Scientist: The target is a DUF2218 domain-containing protein from Vibrio: MIKLWANVETAKAEKYQTVMTRHFQRKVEVIWNENEACVYFPTGIGYLTVTDNLLQIRCESETEEKLKIVQSVLESHFHQFTHRENLALEWHTLK

The starting nanobody, numbered sequentially, is: QVQLVESGGGLVQAGGSLRLSCTASGRSLSNYQMAWFRQAPGKERDRVSAISQGGRYTWYHDSVKGRFTISRDNAKNTVYLQMNSLKPEDTAVYYCAAQKEYDRSGDKGIDYWGQGTQVTVSS

Backbone model:
């Protein structure tokens, strides 16, 4: 599995996790607990975790090509739901 | 009107097994996340396992990983919890829960609760 992560600090971290997760659960299978939501895309897995004001978005896939698709879906929806705050995702490889 | 009815609880010796069932009536819950919670005396009600709408993905609390298995049969509107290698610490009332939409507020996001079934594990 090839893995990426991005952190963003915002007072609305919980709100953004909630709106993104609810959006995705209408389209794909999602499983969750109080702190983390796991979103199962055809091309890989996305993870949304919130601790205090920190939203962490992670993704993983079997291939770099599929990983870019999951990353793109997560990033485009993040920007769609957060556009009023002008936030940016900085992606890093997770070993 | 939706009702969740648990069954399969009881008294069992440590190391034993029980299988809980939860059947829903009044509505198909095939597009709901189903979960099992438990509440021991003097404790908060905690999520122990969850299963996605289609039944393909599961989550387990670390204290039950490898011992408990959640499953569902959407055609029967039923969710199961297979509990193996039971310990006295597993003694609690077990509740079935249905949640349609993601919500961080724990119990507040649950749409339907079962009445609970007692599981008692003797040492």
């Amino acid at each position: 599995m090839i893995k990426l992560w991005a952190n963003v600090e915002t007072a609305k971290a919980e709100k953004y996790q909630t709106v993104m997760t609810r959006h995705f659960q209408r389209k794909v299978e999602v499983i969750w607990n109080e702190n983390e939501a796991c979103v199962y895309f055809p091309t890989g897995i996305g993870y949304l975790t919130v601790t205090d004001n920190l939203l962490q978005i992670r993704c993983e896939s079997e291939t770099e090509e599929k990983l870019k698709i999951v990353q793109s879906v997560l990033e485009s929806h993040f920007h769609q739901f957060t556009h009023r705050e002008n936030l940016a995702l900085e992606w890093h490889t997770l070993k | 009107q939706v009702q969740l009815v648990e069954s399969g609880g009881g008294l069992v010796q440590a190391g034993g097994s029980l299988r809980l069932s939860c059947t829903a009536s009044g509505r198909s819950l095939s597009n709901y996340q189903m979960a099992w919670f438990r509440q021991a005396p003097g404790k908060e009600r905690d999520r122990v396992s969850a299963i996605s709408q289609g039944g393909r993905y599961t989550w387990y609390h670390d204290s039950v990983k490898g011992r408990f298995t959640i499953s569902r049969d959407n055609a029967k509107n039923t969710v199961y919890l297979q509990m193996n290698s039971l310990k006295p610490e597993d003694t609690a009332v077990y509740y079935c829960a249905a949640q349609k939409e993601y919500d961080r507020s724990g119990d507040k996001g649950i749409d339907y609760w079962g009445q609970g079934t007692q599981v008692t594990v003797s040492s």

Colleague: Every structure and binding outcome here comes from computation, not measurement.

Scientist: Do the binder substitutions Ser52 to Tyr and Tyr102 to Gly weaken or strengthen predicted binding?

Colleague: They weaken it greatly, leaving no reliable pose. Ser52 in CDR2 hydrogen-bonded to target Glu29, while Tyr102 in CDR3 lay against target Gln17, Thr18, Thr21 and Trp32. Crowding the first site or emptying the second could be responsible. The start remains our reference, the best design so far.

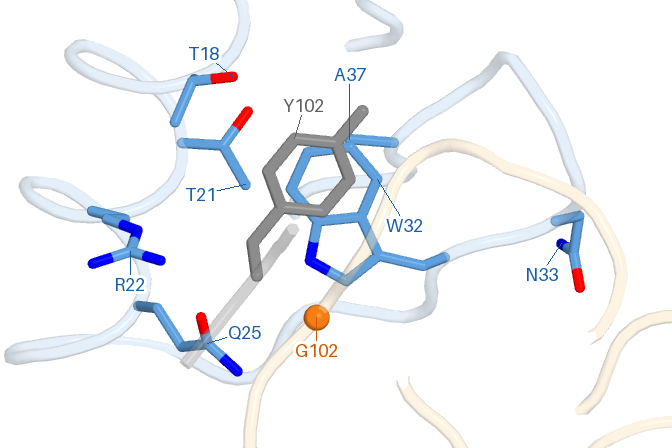
Tyr102 to Gly near target Thr18, Thr21 and Trp32, with the old side chain gray, the new orange and the target blue. Here and below, any dashes link polar atoms that lie close in one sampled model; the discussion ignores those that don't recur across predictions.

Scientist: Is Asp103 to Ser with Gly106 to Lys an improvement?

Colleague: Yes, a predicted improvement, and the new reference. Position 103 loses its salt bridge to target Arg22, but Lys106 reaches target Glu34, which also gains a salt bridge from framework Arg47. Positive charge plausibly suits that acidic loop residue.

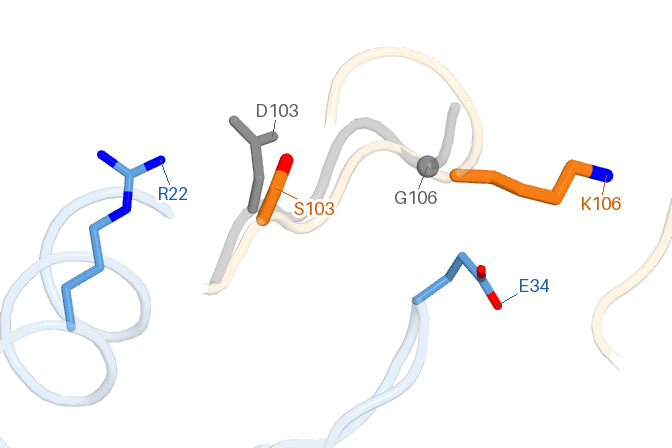
Asp103 to Ser and Gly106 to Lys, with target Arg22 and Glu34.

Scientist: Up, down or flat: binding after Ala50 to Ser and Arg104 to Asn?

Colleague: Predicted flat, so the reference stays. Ser50 rests against target Ile31 as alanine did. Asn104 gives up arginine's salt bridge to target Glu14 and hydrogen bond to Gln17, but hydrogen-bonds to Glu14, which may compensate.

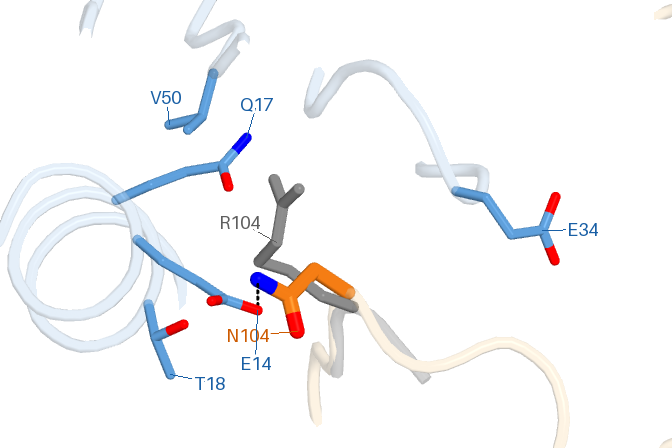
Arg104 to Asn, with target Glu14 and Gln17.

Scientist: What do Gln33 to Lys and Ser52 to Ala do to the interaction?

Colleague: They loosen it sharply in the model. Lys33 in CDR1 keeps the hydrogen bond to target Trp32's backbone, but Ala52 lacks the hydroxyl that bonded to target Glu29. The binder's Arg47 also loses its salt bridge. Either substitution could be the cause.

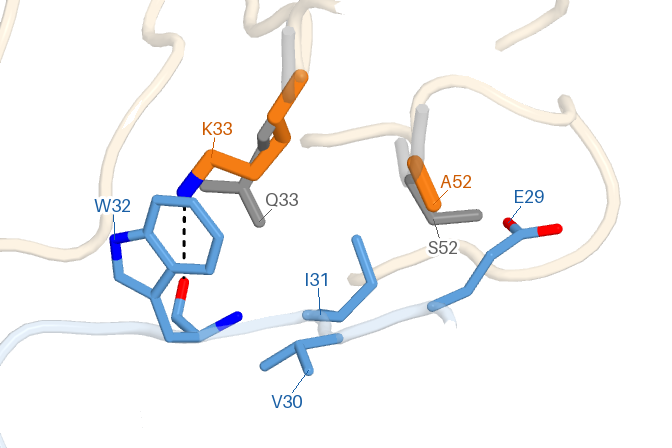
Gln33 to Lys and Ser52 to Ala, with target Glu29, Ile31 and Trp32.

Scientist: Do Ala50 to Phe and Thr58 to Phe weaken or strengthen binding?

Colleague: They weaken predicted binding. Position 50 shifts from target Ile31 to Trp32 and Asn33, and Lys106 loses target Glu34. Phe58 only grazes Ile31, as threonine did. The bulk at 50 may disturb the fit.

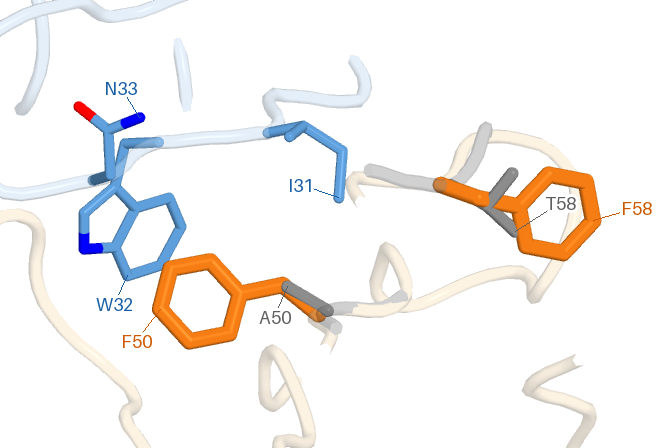
Ala50 to Phe and Thr58 to Phe, with target Ile31, Trp32 and Asn33.

Scientist: Is Gln53 to Arg with Ser103 back to Asp an improvement?

Colleague: Yes, a predicted improvement, and both carry forward. Their own contacts hardly explain it: Arg53 only brushes target Glu29, where glutamine packed, and Asp103 has no consistent partner. However, binder Gln33 and Arg47 gain hydrogen bonds to target Asn33, suggesting a subtly different seating.

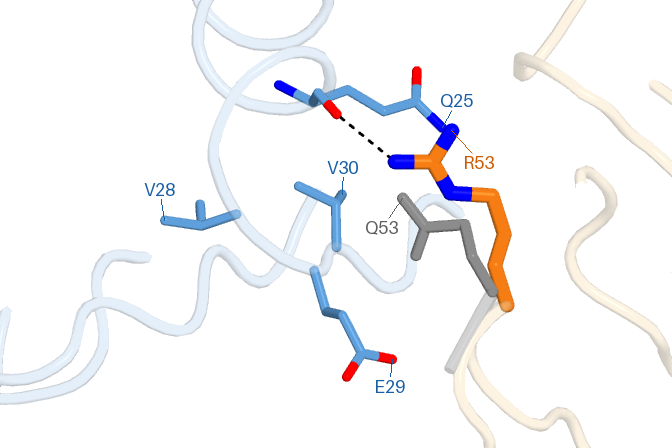
Gln53 to Arg, with target Gln25 and Glu29.

Scientist: Up, down or flat after Ala50 to Asp and Glu101 to Tyr?

Colleague: Far down, with no dependable pose predicted. Glu101 formed a salt bridge with target Arg22, which tyrosine cannot replace. Asp50 may also place an unwelcome charge beside the target's hydrophobic Ile31.

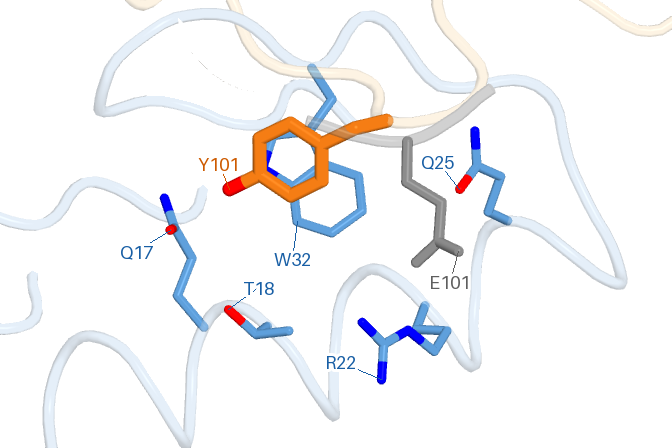
Glu101 to Tyr, overlaid on the earlier pose, with target Arg22 and Trp32.

Scientist: What do Lys100 to Ile and Arg104 to Ile do to the interaction?

Colleague: They are predicted to loosen it. Position 100 keeps its backbone hydrogen bond to target Gln25. Ile104 touches target Glu14, Asn35 and Val50, but loses the salt bridge to Glu14 and the hydrogen bonds to Gln17 and Thr18. Nonpolar contact seems a poor exchange on this polar helix face.

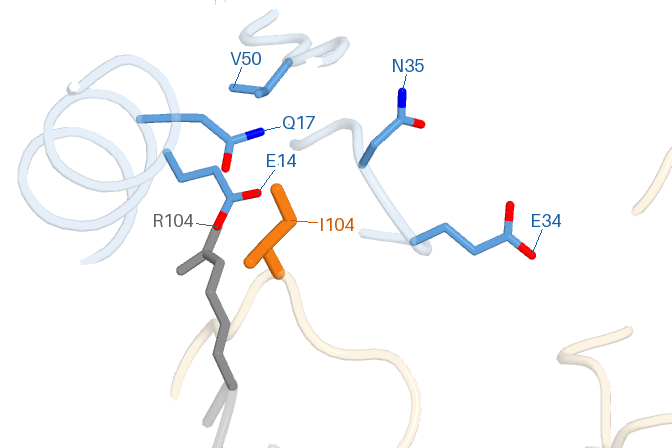
Arg104 to Ile, with the old binder overlaid on the new pose, near target Glu14 and Val50.

Scientist: Do Glu101 to Pro and Arg104 to Ser weaken or strengthen binding?

Colleague: They weaken it greatly in the prediction. The salt bridges to target Arg22 and Glu14 both vanish, and the new residues scarcely reach the target. Binder Gln99 and Lys100 lose hydrogen bonds too, so proline may be reshaping CDR3.

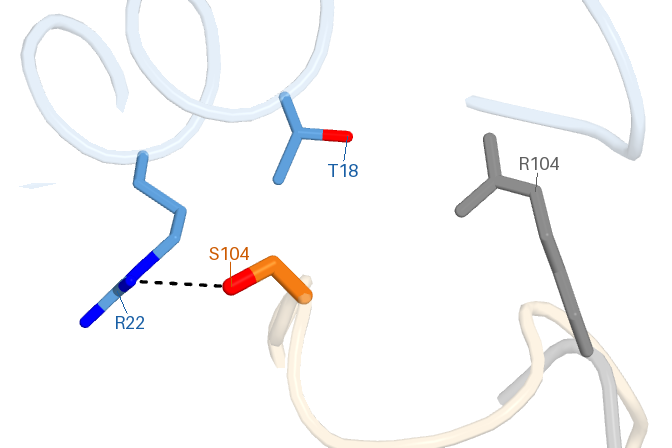
Arg104 to Ser, with the old binder overlaid on the new pose, near target Thr18 and Arg22.

Scientist: Is Thr58 to Tyr with Arg104 to Met an improvement?

Colleague: No, a large predicted step backward. Tyr58 stays peripheral, skimming target Ile31. Met104 is long enough to lie against target Glu14 and Gln17, but makes none of arginine's polar bonds. As with isoleucine, reach alone appears insufficient.

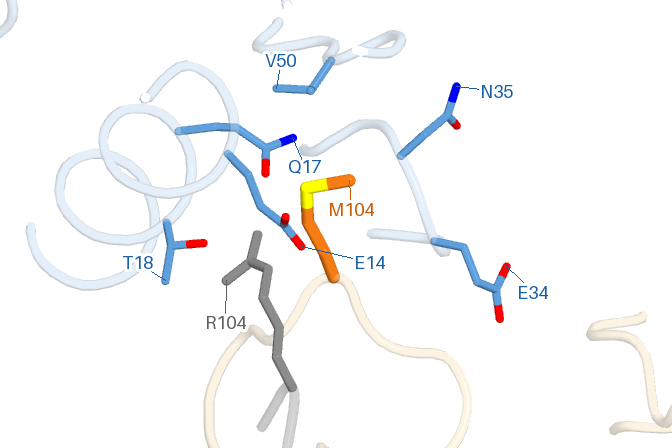
Arg104 to Met, with the old binder overlaid on the new pose, near target Glu14 and Gln17.

Scientist: Up, down or flat after Lys100 to Leu and Tyr102 to Arg?

Colleague: Steeply down in the model. Leu100 loses the backbone bond to target Gln25. In this reference, Tyr102 covers target Trp32, Asn33 and Glu34; arginine keeps only Trp32 of those, while bonding to Glu14 and Gln17. Even a new salt bridge apparently cannot offset the losses.

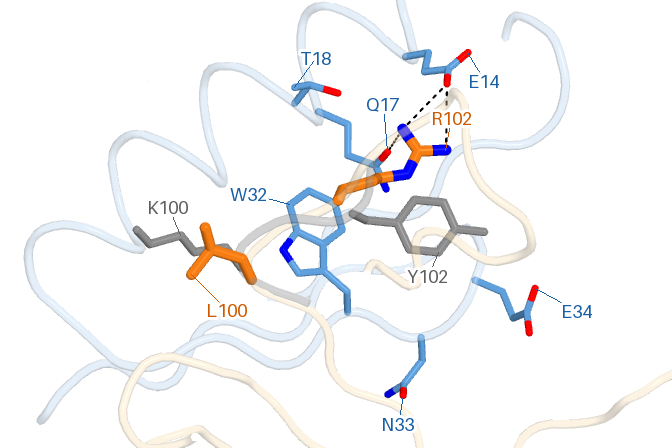
Tyr102 to Arg and Lys100 to Leu, with target Glu14, Gln17 and Trp32.

Scientist: What do Glu101 to Ala and Tyr102 to His do to the interaction?

Colleague: They loosen the modelled interaction greatly. Ala101 cannot pair with target Arg22, and the smaller His102 ring meets target Trp32 but misses Asn33 and Glu34. Lost charge and lost coverage could both contribute.

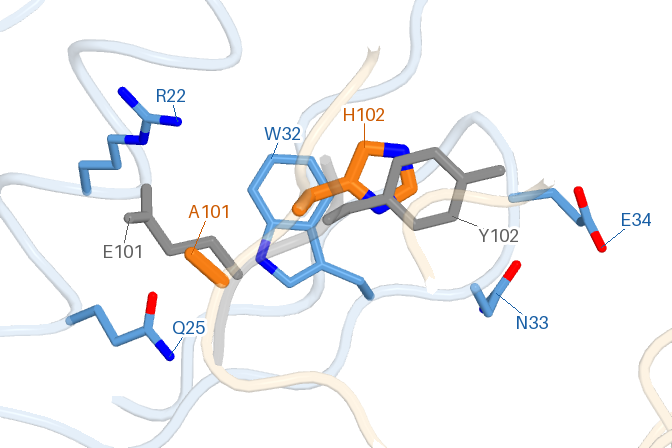
Tyr102 to His and Glu101 to Ala, with target Arg22, Trp32 and Asn33.

Scientist: Do Gln33 to Val and Arg104 to Ser weaken or strengthen binding?

Colleague: They weaken predicted binding. Val33 touches target Trp32 but cannot make glutamine's hydrogen bonds to that residue's backbone and to Asn33. Ser104 holds target Glu14 by a hydrogen bond, losing the salt bridge. The drop is smaller than when Ser104 accompanied Pro101, hinting that proline did harm of its own.

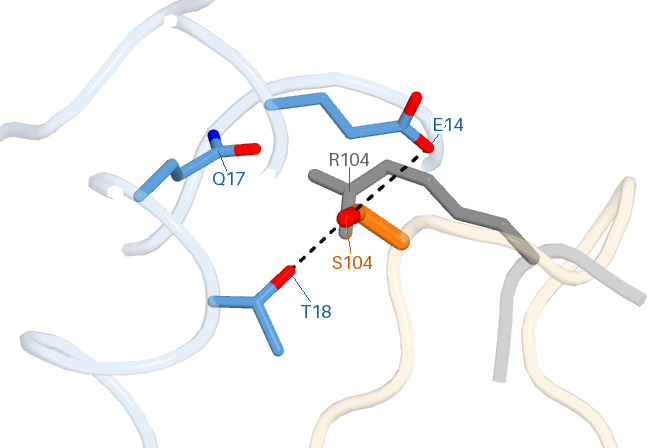
Arg104 to Ser, with the old binder overlaid on the new pose, near target Glu14 and Gln17.

Scientist: Is Arg53 to Trp with Thr58 to Arg an improvement?

Colleague: No, a predicted step backward. Trp53 rests against target Glu29 more than arginine did, and Arg58 remains marginal beside target Ile31. The contacts don't explain the decline, though removing positive charge near Glu29 might matter.

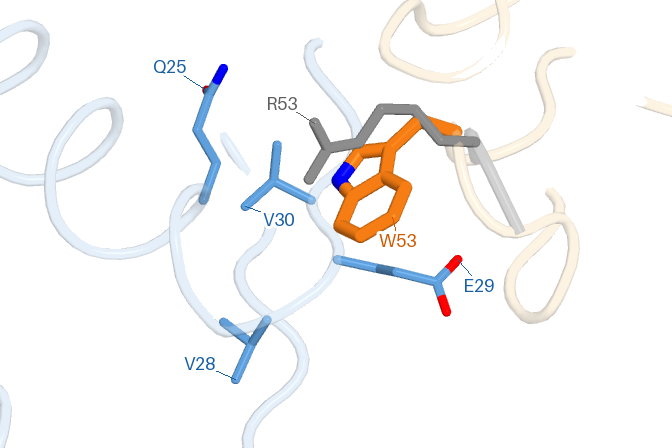
Arg53 to Trp, with target Gln25 and Glu29.

Scientist: Up, down or flat after Lys100 to Ala and Ile110 to Ala?

Colleague: Predicted far down. Ala100 keeps the backbone bond to target Gln25, and position 110 has no lasting target contact either way. Yet binder Gln33 and Arg47 lose their hydrogen bonds to target Asn33. The original side chains may support CDR3's shape.

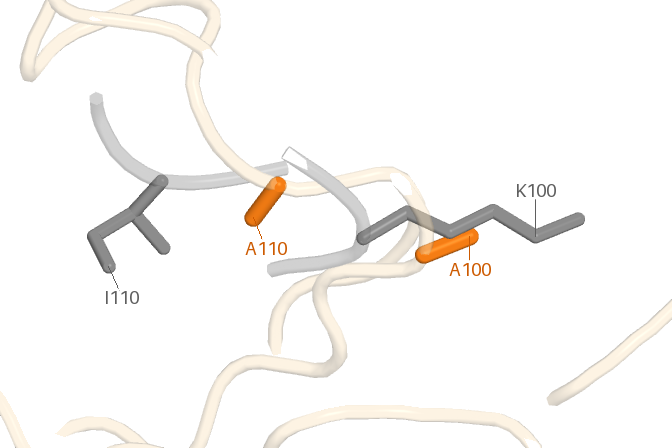
Lys100 to Ala and Ile110 to Ala, with no target residue close enough to draw.

Scientist: What do Arg53 back to Gln and Glu101 to Tyr do to the interaction?

Colleague: They loosen it in the prediction. Gln53 only grazes the target, like arginine, while Tyr101 forfeits the salt bridge to target Arg22. A pose survives this time, suggesting that Asp50 contributed to the earlier collapse with Tyr101.

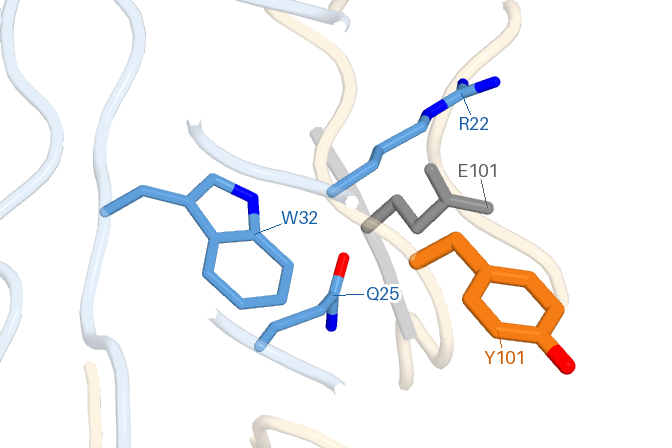
Glu101 to Tyr, with target Arg22, Gln25 and Trp32.

Scientist: Which design comes out best?

Colleague: The reference from step six, with a confident modelled interface and far better predicted binding than the start. Since Asp103 was restored, its net substitutions are Gln53 to Arg and Gly106 to Lys, neither tested alone.

Its sequence is: QVQLVESGGGLVQAGGSLRLSCTASGRSLSNYQMAWFRQAPGKERDRVSAISRGGRYTWYHDSVKGRFTISRDNAKNTVYLQMNSLKPEDTAVYYCAAQKEYDRSKDKGIDYWGQGTQVTVSS

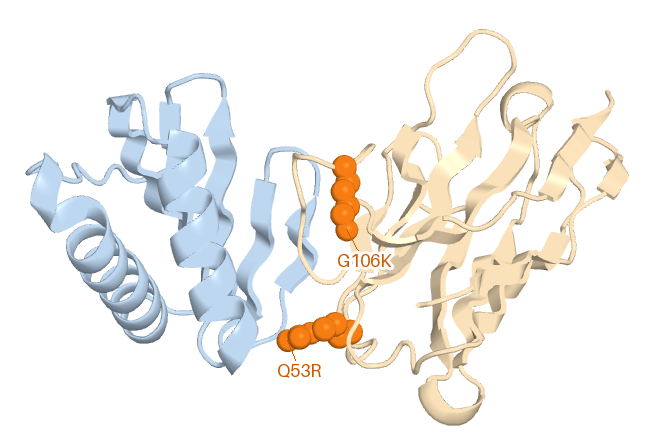
The final complex, target pale blue and binder pale orange, with side chains that differ from the start as orange spheres.

Scientist: What does this target want from a binder?

Colleague: Paired substitutions blur individual credit, but the predictions favor complementary charges: binder Glu101 at target Arg22, Arg47 at Glu34, and Arg104 at Glu14, although Asn104 was tolerated in one pairing. They favor Tyr102 over the target's Trp32 to Glu34 stretch, and Tyr57 and Trp59 against its Ile31. Hydrogen bonds come from binder Gln33 and Gln99 to the target's Trp32 backbone, and from Ser52 and the Gly54 backbone to its Glu29.

They also favor keeping binder position 50 small and uncharged, and retaining Arg53, Lys100, Lys106 and Ile110 despite their sparse side-chain contacts. They disfavor nonpolar residues at 104, losing the acid at 101 or the tyrosine at 102, and adding bulk at 58, which gained no contact.